# Shaping a minibinder against a universal stress protein A-like protein

The binder covers an exposed strand, with its neighbouring helices and loops, on a universal stress protein A-like protein from Hexacorallia. All structures and binding effects here are computed rather than measured, and may be mistaken.

Target sequence: MASSEARVVCIAVDGSEHSERAFDWYRDQIYRDGDRLVVVHSHELHPPALPHAIATEEWKKEVQKHEQYIKDLEEKFKTKCEKMKVSAKIIIKSGHAGDHVCKTAQKEGAAFLVVGSRGMGTIRRTILGSVSDYIIHHAHAPVILVPKVKN

Starting binder, 90 residues: DDEDEEALEEFKKEVSKLLEEAGKELGKGAQPFILDVPFKNKKTGKYKRLKFALEFPDYDENGYSKDPEGKKKMIDLLDAILEIYRKANK

Predicted complex (target, then binder):
Amino acid sequence: MASSEARVVCIAVDGSEHSERAFDWYRDQIYRDGDRLVVVHSHELHPPALPHAIATEEWKKEVQKHEQYIKDLEEKFKTKCEKMKVSAKIIIKSGHAGDHVCKTAQKEGAAFLVVGSRGMGTIRRTILGSVSDYIIHHAHAPVILVPKVKN
Amino acid sequence: DDEDEEALEEFKKEVSKLLEEAGKELGKGAQPFILDVPFKNKKTGKYKRLKFALEFPDYDENGYSKDPEGKKKMIDLLDAILEIYRKANK
């Protein structure tokens, strides 16, 4: 019964405090028992412009740093989901971040998406990062924009 | 076309009614979180986006409430809006 009536909630994350805050806000304020989470990260790794530079030790180190970043990000949100005792998937893709988030949310049947806000001010003056802005304009499901924490 | 516009207006009316009922008990004080909703035109396949602000007086500037009743009201309001959306967007 829970799987047929479960809300699927898609949360877009990166290593930023804004995305972690968006996850935590959902967890603390609107999470409902039985929700299924899809935590989505999309990234771009830009190889050097010159093809021979791809074989350098500098590029190999950059790839290794990126792989470690992805691993750390995945572990962070896996731990958060485990502490909630929520059914969760963590999906990491490469490419255009906003597009992959929107497509993943649609494929997984998300009832809504949760994204972080970078802006302060009124509803008319909310400032978004480029990924969040893309998601709000392209998602085929409702999007909750989480308010920014004052510094 | 006309049917799609009627459905959009009915959706806006139903959600606005829910927000007005919630707002009778609400004041200013917290930065609102935004619910942005894609409404599909069934003829063209294109989407229109509608934005709703959800403000509650027992929520702080970060959108947090320590009151279990305030959280329940927000969850119930969100569920009601999403149900209306689901019906209208089928």

The binder's first strand pairs with the backbone of target V143 and L145, while its second helix lies across target I30, F112 and I144. Residues belong to the binder unless marked as the target's. Each variant is built on and compared with the incumbent, the best design so far.

## The first strand and second helix

Does F56→Y/L78→I/L82→V bring stronger binding than the starting design?

Prediction: No, binding weakens. In the second helix, I78 keeps leucine's contacts with target I30 and I144 and adds target F112. The shorter V82 only grazes target F112 and P142, against which L82 rested. Loop position 56 has no lasting contact either way. Thinner packing at 82 may contribute.

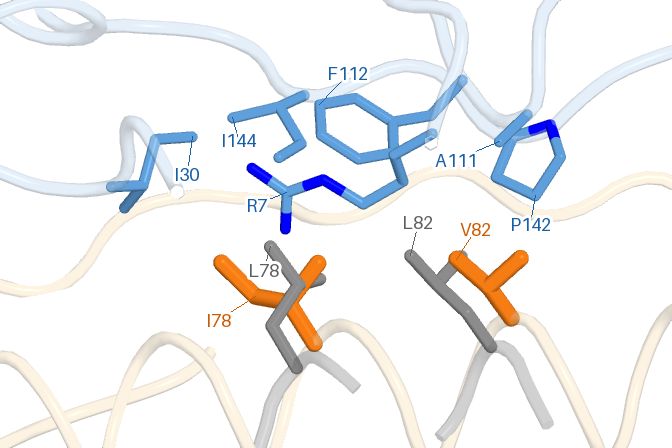
L78→I/L82→V, with old side chains gray, new ones orange, and target residues including I30, F112, P142 and I144 blue. Throughout, dashed lines are the polar contacts of just the one model drawn; the text counts only contacts that most of the models share.

Would you expect P32→K/P38→D/L78→M to loosen the binder's hold?

Prediction: Yes, it loosens greatly, and no reliable bound arrangement emerges. Previously, loop residue P32 brushed target P147, strand residue P38 nestled against target H140, A141 and P142, and L78 covered target I30 and I144. Burying a charge at 38 could be costly, but the mutations cannot be separated.

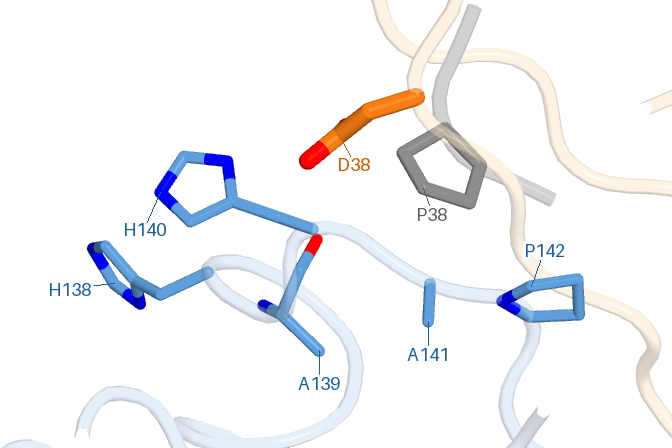
P38→D beside target H140, A141 and P142.

Does F33→I/L35→Y/G63→D undermine what the incumbent does well?

Prediction: Yes, severely. In the first strand, I33 gives up the ring's packing against target W25, I144 and P147, while Y35, replacing a lightly engaged leucine, reaches target I136 and L145. Loop position 63 trades a backbone hydrogen bond with target W25 for a bond to target Q29. The binder shifts, and I34 and D36 lose their strand pairing, a likely source of the damage.

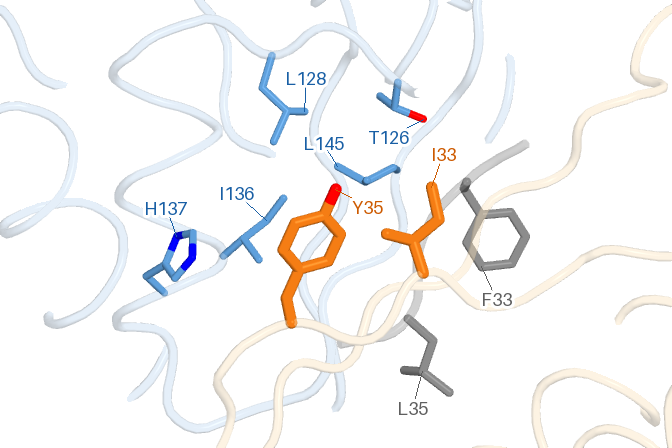
F33→I/L35→Y near target I136 and L145, with the old binder laid onto the new pose.

Does P32→I/K71→R/K90→Q hurt binding?

Prediction: No, binding is essentially unchanged, and the incumbent stays. Position 32 still skims target P147, helix position 71 still leans on target Q29, and terminal position 90 remains unengaged.

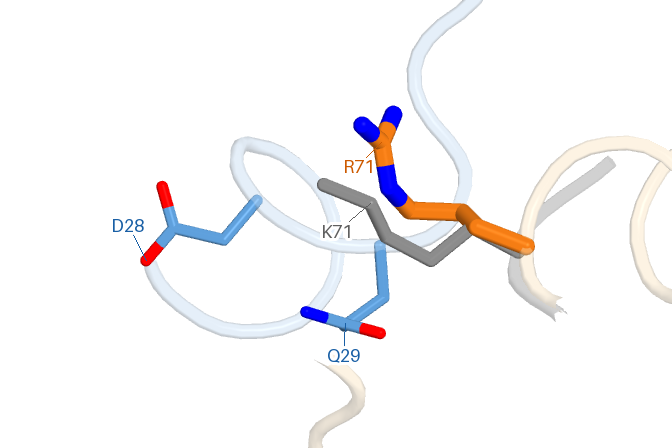
K71→R beside target D28 and Q29.

Does K71→R alone bring stronger binding than the incumbent?

Prediction: Yes, binding strengthens, and R71 is carried forward. Lysine and arginine both rest against target Q29, so the contacts do not explain the gain, although arginine's broader hydrogen-bonding group may suit this polar helix end. By inference, the companion mutations in the previous variant offset the benefit.

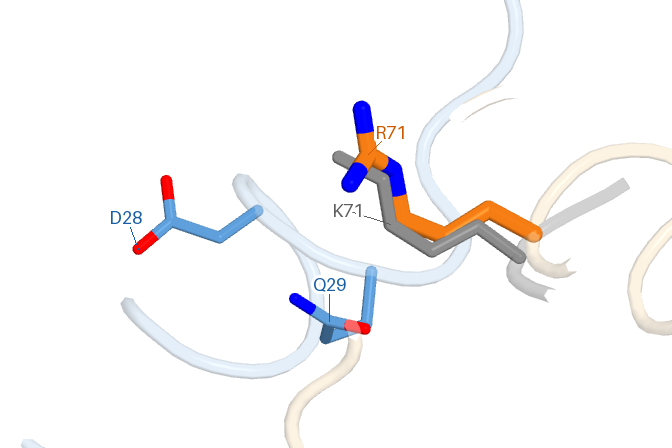
K71→R near target D28 and Q29.

Would you expect L82→V to loosen the hold?

Prediction: Yes, it loosens. Valine meets target A111 instead of target F112 and P142, and P38 also loses target P142. L78 picks up target F112 and Y85 bonds to the backbone of target H140, apparently without compensating. This hydrophobic patch seems to need leucine's reach.

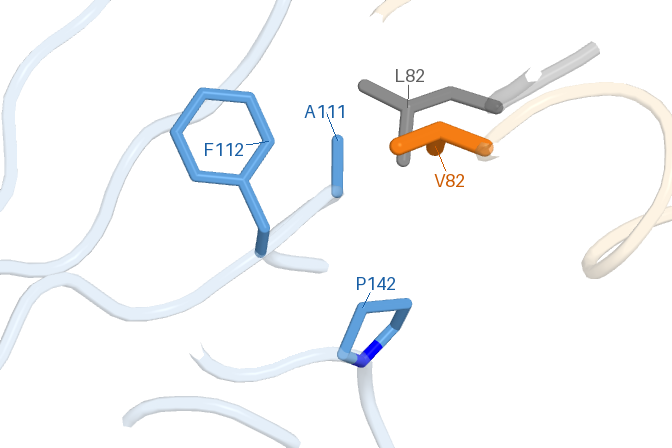
L82→V among target A111, F112 and P142.

## The loops and the paired strand

Does Y59→L undermine the incumbent's binding?

Prediction: Yes, it does. Either loop residue only brushes target Q29. Elsewhere, F33 gains contact with target P147 and M74 with target Q29, leaving the decline unexplained.

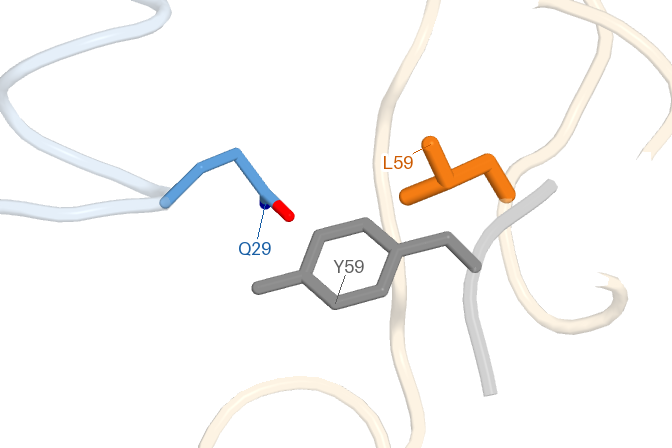
Y59→L near target Q29.

Does P38→Y/N62→F/R71→Q hurt binding?

Prediction: Yes, badly, and the binder can no longer be placed with confidence. P38 had fitted against target H140, A141 and P142, loop residue N62 against target V149, and R71 against target Q29. Tyrosine may be too bulky for proline's niche, though either other mutation could also matter.

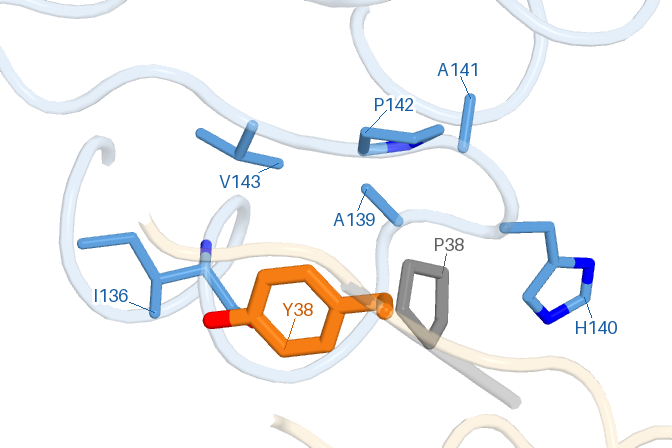
P38→Y near target H140, A141 and P142, with the variant laid onto the earlier design's pose.

Does D36→F/V37→W/Y64→V produce stronger binding?

Prediction: No, binding weakens sharply. F36 keeps the backbone bond to target V143 and adds packing against target I136 and L145. However, its strand neighbour W37 loses valine's contact with target P142, and loop residue V64 loses tyrosine's contacts with target W25, D28 and Q29. These losses plausibly outweigh the new packing.

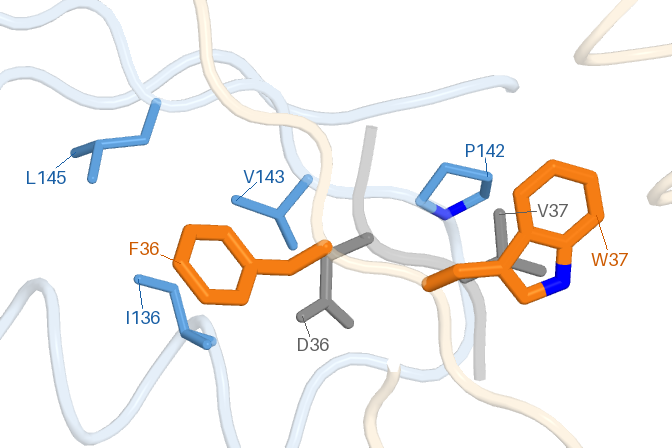
D36→F/V37→W beside target I136, P142, V143 and L145.

Would you expect F33→Y to loosen the binder's grip?

Prediction: Yes, it loosens. The ring stays against target W25 and gains a hydrogen bond to it, but exchanges target I144 for target P147. Accommodating the hydroxyl may draw the ring away from a more useful nonpolar contact.

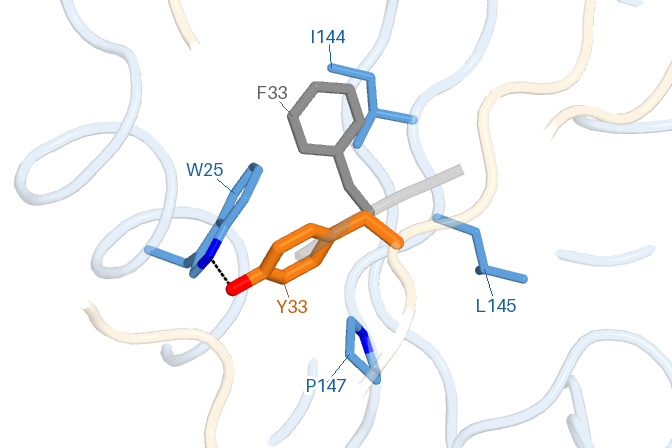
F33→Y among target W25, I144 and P147.

Does L35→F/D36→F/Y59→R undermine what the incumbent achieves?

Prediction: Yes, binding suffers. F35 firms up a faint contact with target I144, and F36 adds target I136 and L145 while staying paired. R59 no longer brushes target Q29. Elsewhere, R49 loses packing with target I136, N62 leaves target V149, and G63 loses its bond to target W25. Extra bulk on the strand may unsettle other contacts.

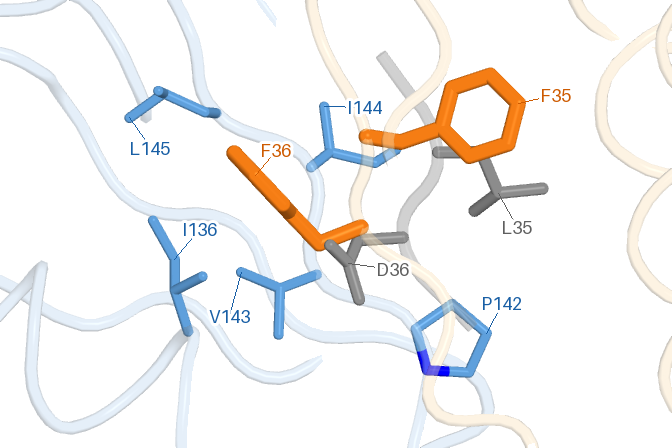
L35→F/D36→F beside target I136, I144 and L145.

## The rim and the helix contacts

Does G70→H hurt binding?

Prediction: Yes, it hurts binding. Neither residue holds a target contact from this site in the second helix, so any cause is probably indirect.

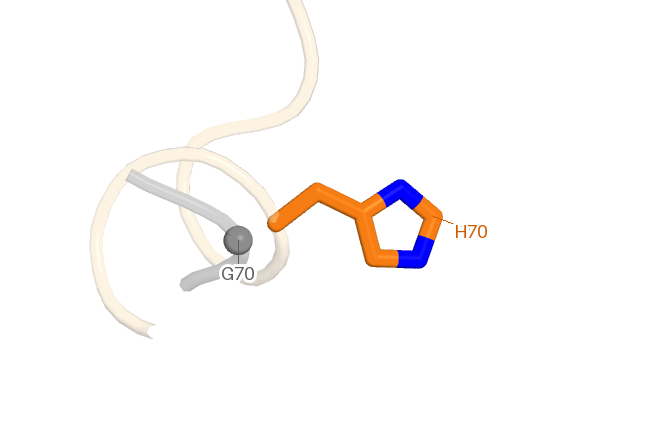
G70→H, with no target residue close enough to draw.

Does Q31→E bring stronger binding than the incumbent?

Prediction: No, binding weakens. This loop position loses its glancing contact with target P147. That is little to account for the result, and the added negative charge may also play a part.

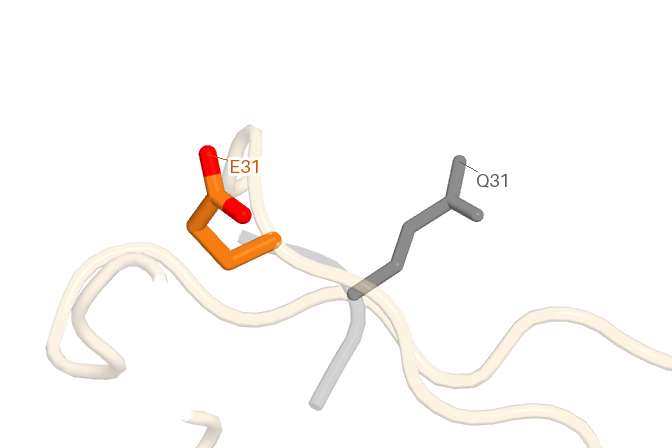
Q31→E, with no target residue near enough to show.

Would you expect P32→D/N62→S/M74→L to loosen the hold?

Prediction: No, it tightens, and this variant becomes the incumbent. In the second helix, L74 covers target Q29 as well as methionine's partner, target I30. D32 remains lightly engaged, and S62 lets go of target V149. The backbones of G29 and Q31 now bond to target Q29, and Q31 meets target W25, which G63 and Y64 release. This reorganization around the target helix may explain the gain, but no single mutation can be credited.

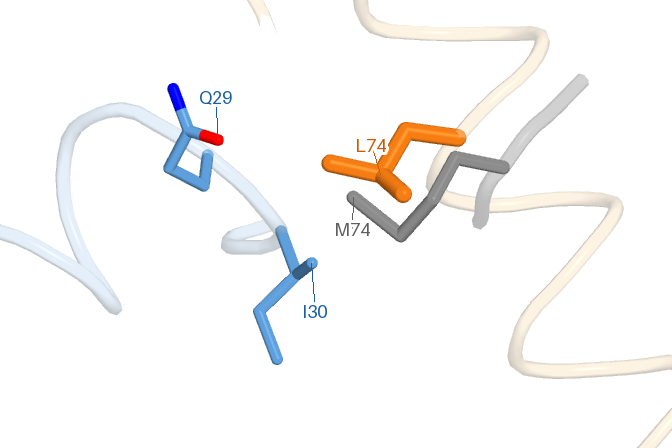
M74→L beside target Q29 and I30.

Does E6→K/A30→P/D36→V undermine the new incumbent?

Prediction: Yes, it weakens binding. V36 keeps its strand pairing and adds target I136, while position 6 in the first helix stays unengaged. Loop position 30 still grazes target Q29, but G29 and Q31 lose their backbone bonds to that residue. Proline's rigidity may distort the loop, though its effect is not isolated.

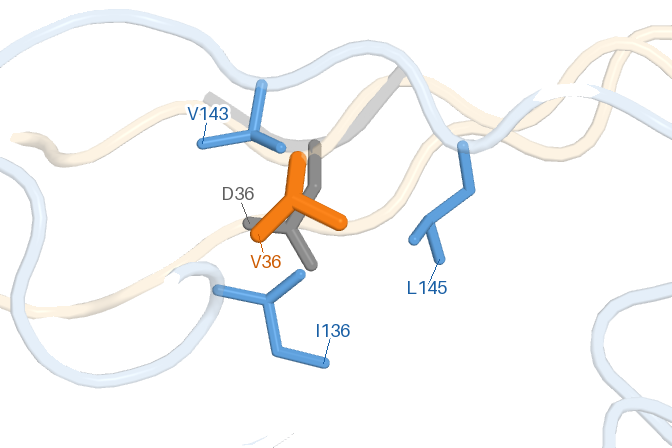
D36→V near target I136, V143 and L145.

Does E55→D/R71→Q/L78→Y hurt binding?

Prediction: Yes, greatly. The shorter loop residue D55 loses target I123. In the incumbent, R71 bonds to the backbone of target R27, D28 and Y31, whereas Q71 bonds to target Q29. Y78 merely skims target I30, abandoning leucine's seat among target I30, F112 and I144, and the binder shifts. A large, polar-tipped ring may fit that seat poorly, compounding the other losses.

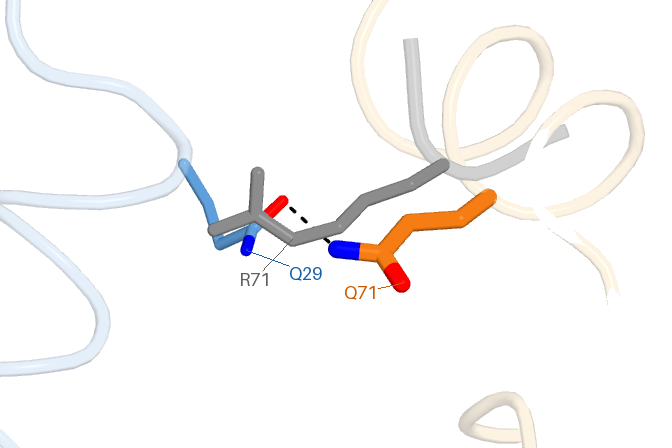
R71→Q near target Q29, with the old binder laid onto the new pose.

## The whole interface

The best design carries P32→D/N62→S/K71→R/M74→L. It is predicted to bind better than the start, with a confidently modelled interface.

Final sequence: DDEDEEALEEFKKEVSKLLEEAGKELGKGAQDFILDVPFKNKKTGKYKRLKFALEFPDYDESGYSKDPEGRKKLIDLLDAILEIYRKANK

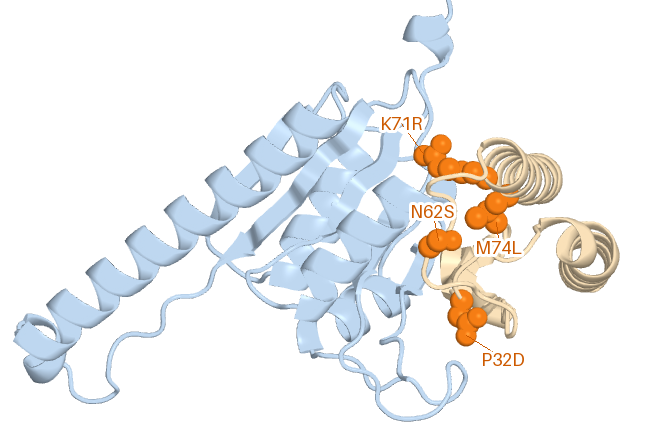
The final complex, with the target pale blue, the binder pale orange and side chains that differ from the start as orange spheres.

The predictions favor a strand whose backbone at I34 and D36 pairs with target L145 and V143. Around it, they favor phenylalanine at 33 against target W25 and I144, and compact V37 and P38 beside target P142. R49, never mutated, bonds to the backbone of target I136 and A139.

Along the second helix, they favor leucines at 74, 78 and 82 over the hydrophobic patch of target I30, F112, P142 and I144, though only position 82 was tested alone. Arginine is preferred at 71, where it can reach the backbone at the target helix's end. D79, also never mutated, forms salt bridges with target R7 and R32.

The predictions argue against shortening L82, adding a hydroxyl to F33, or assuming that peripheral Q31, Y59 and G70 are free to change. Combinations that replace P38, put new aromatic rings at 35 to 37, or disturb the loop's bonds to target Q29 also fare worse, even where they add contacts.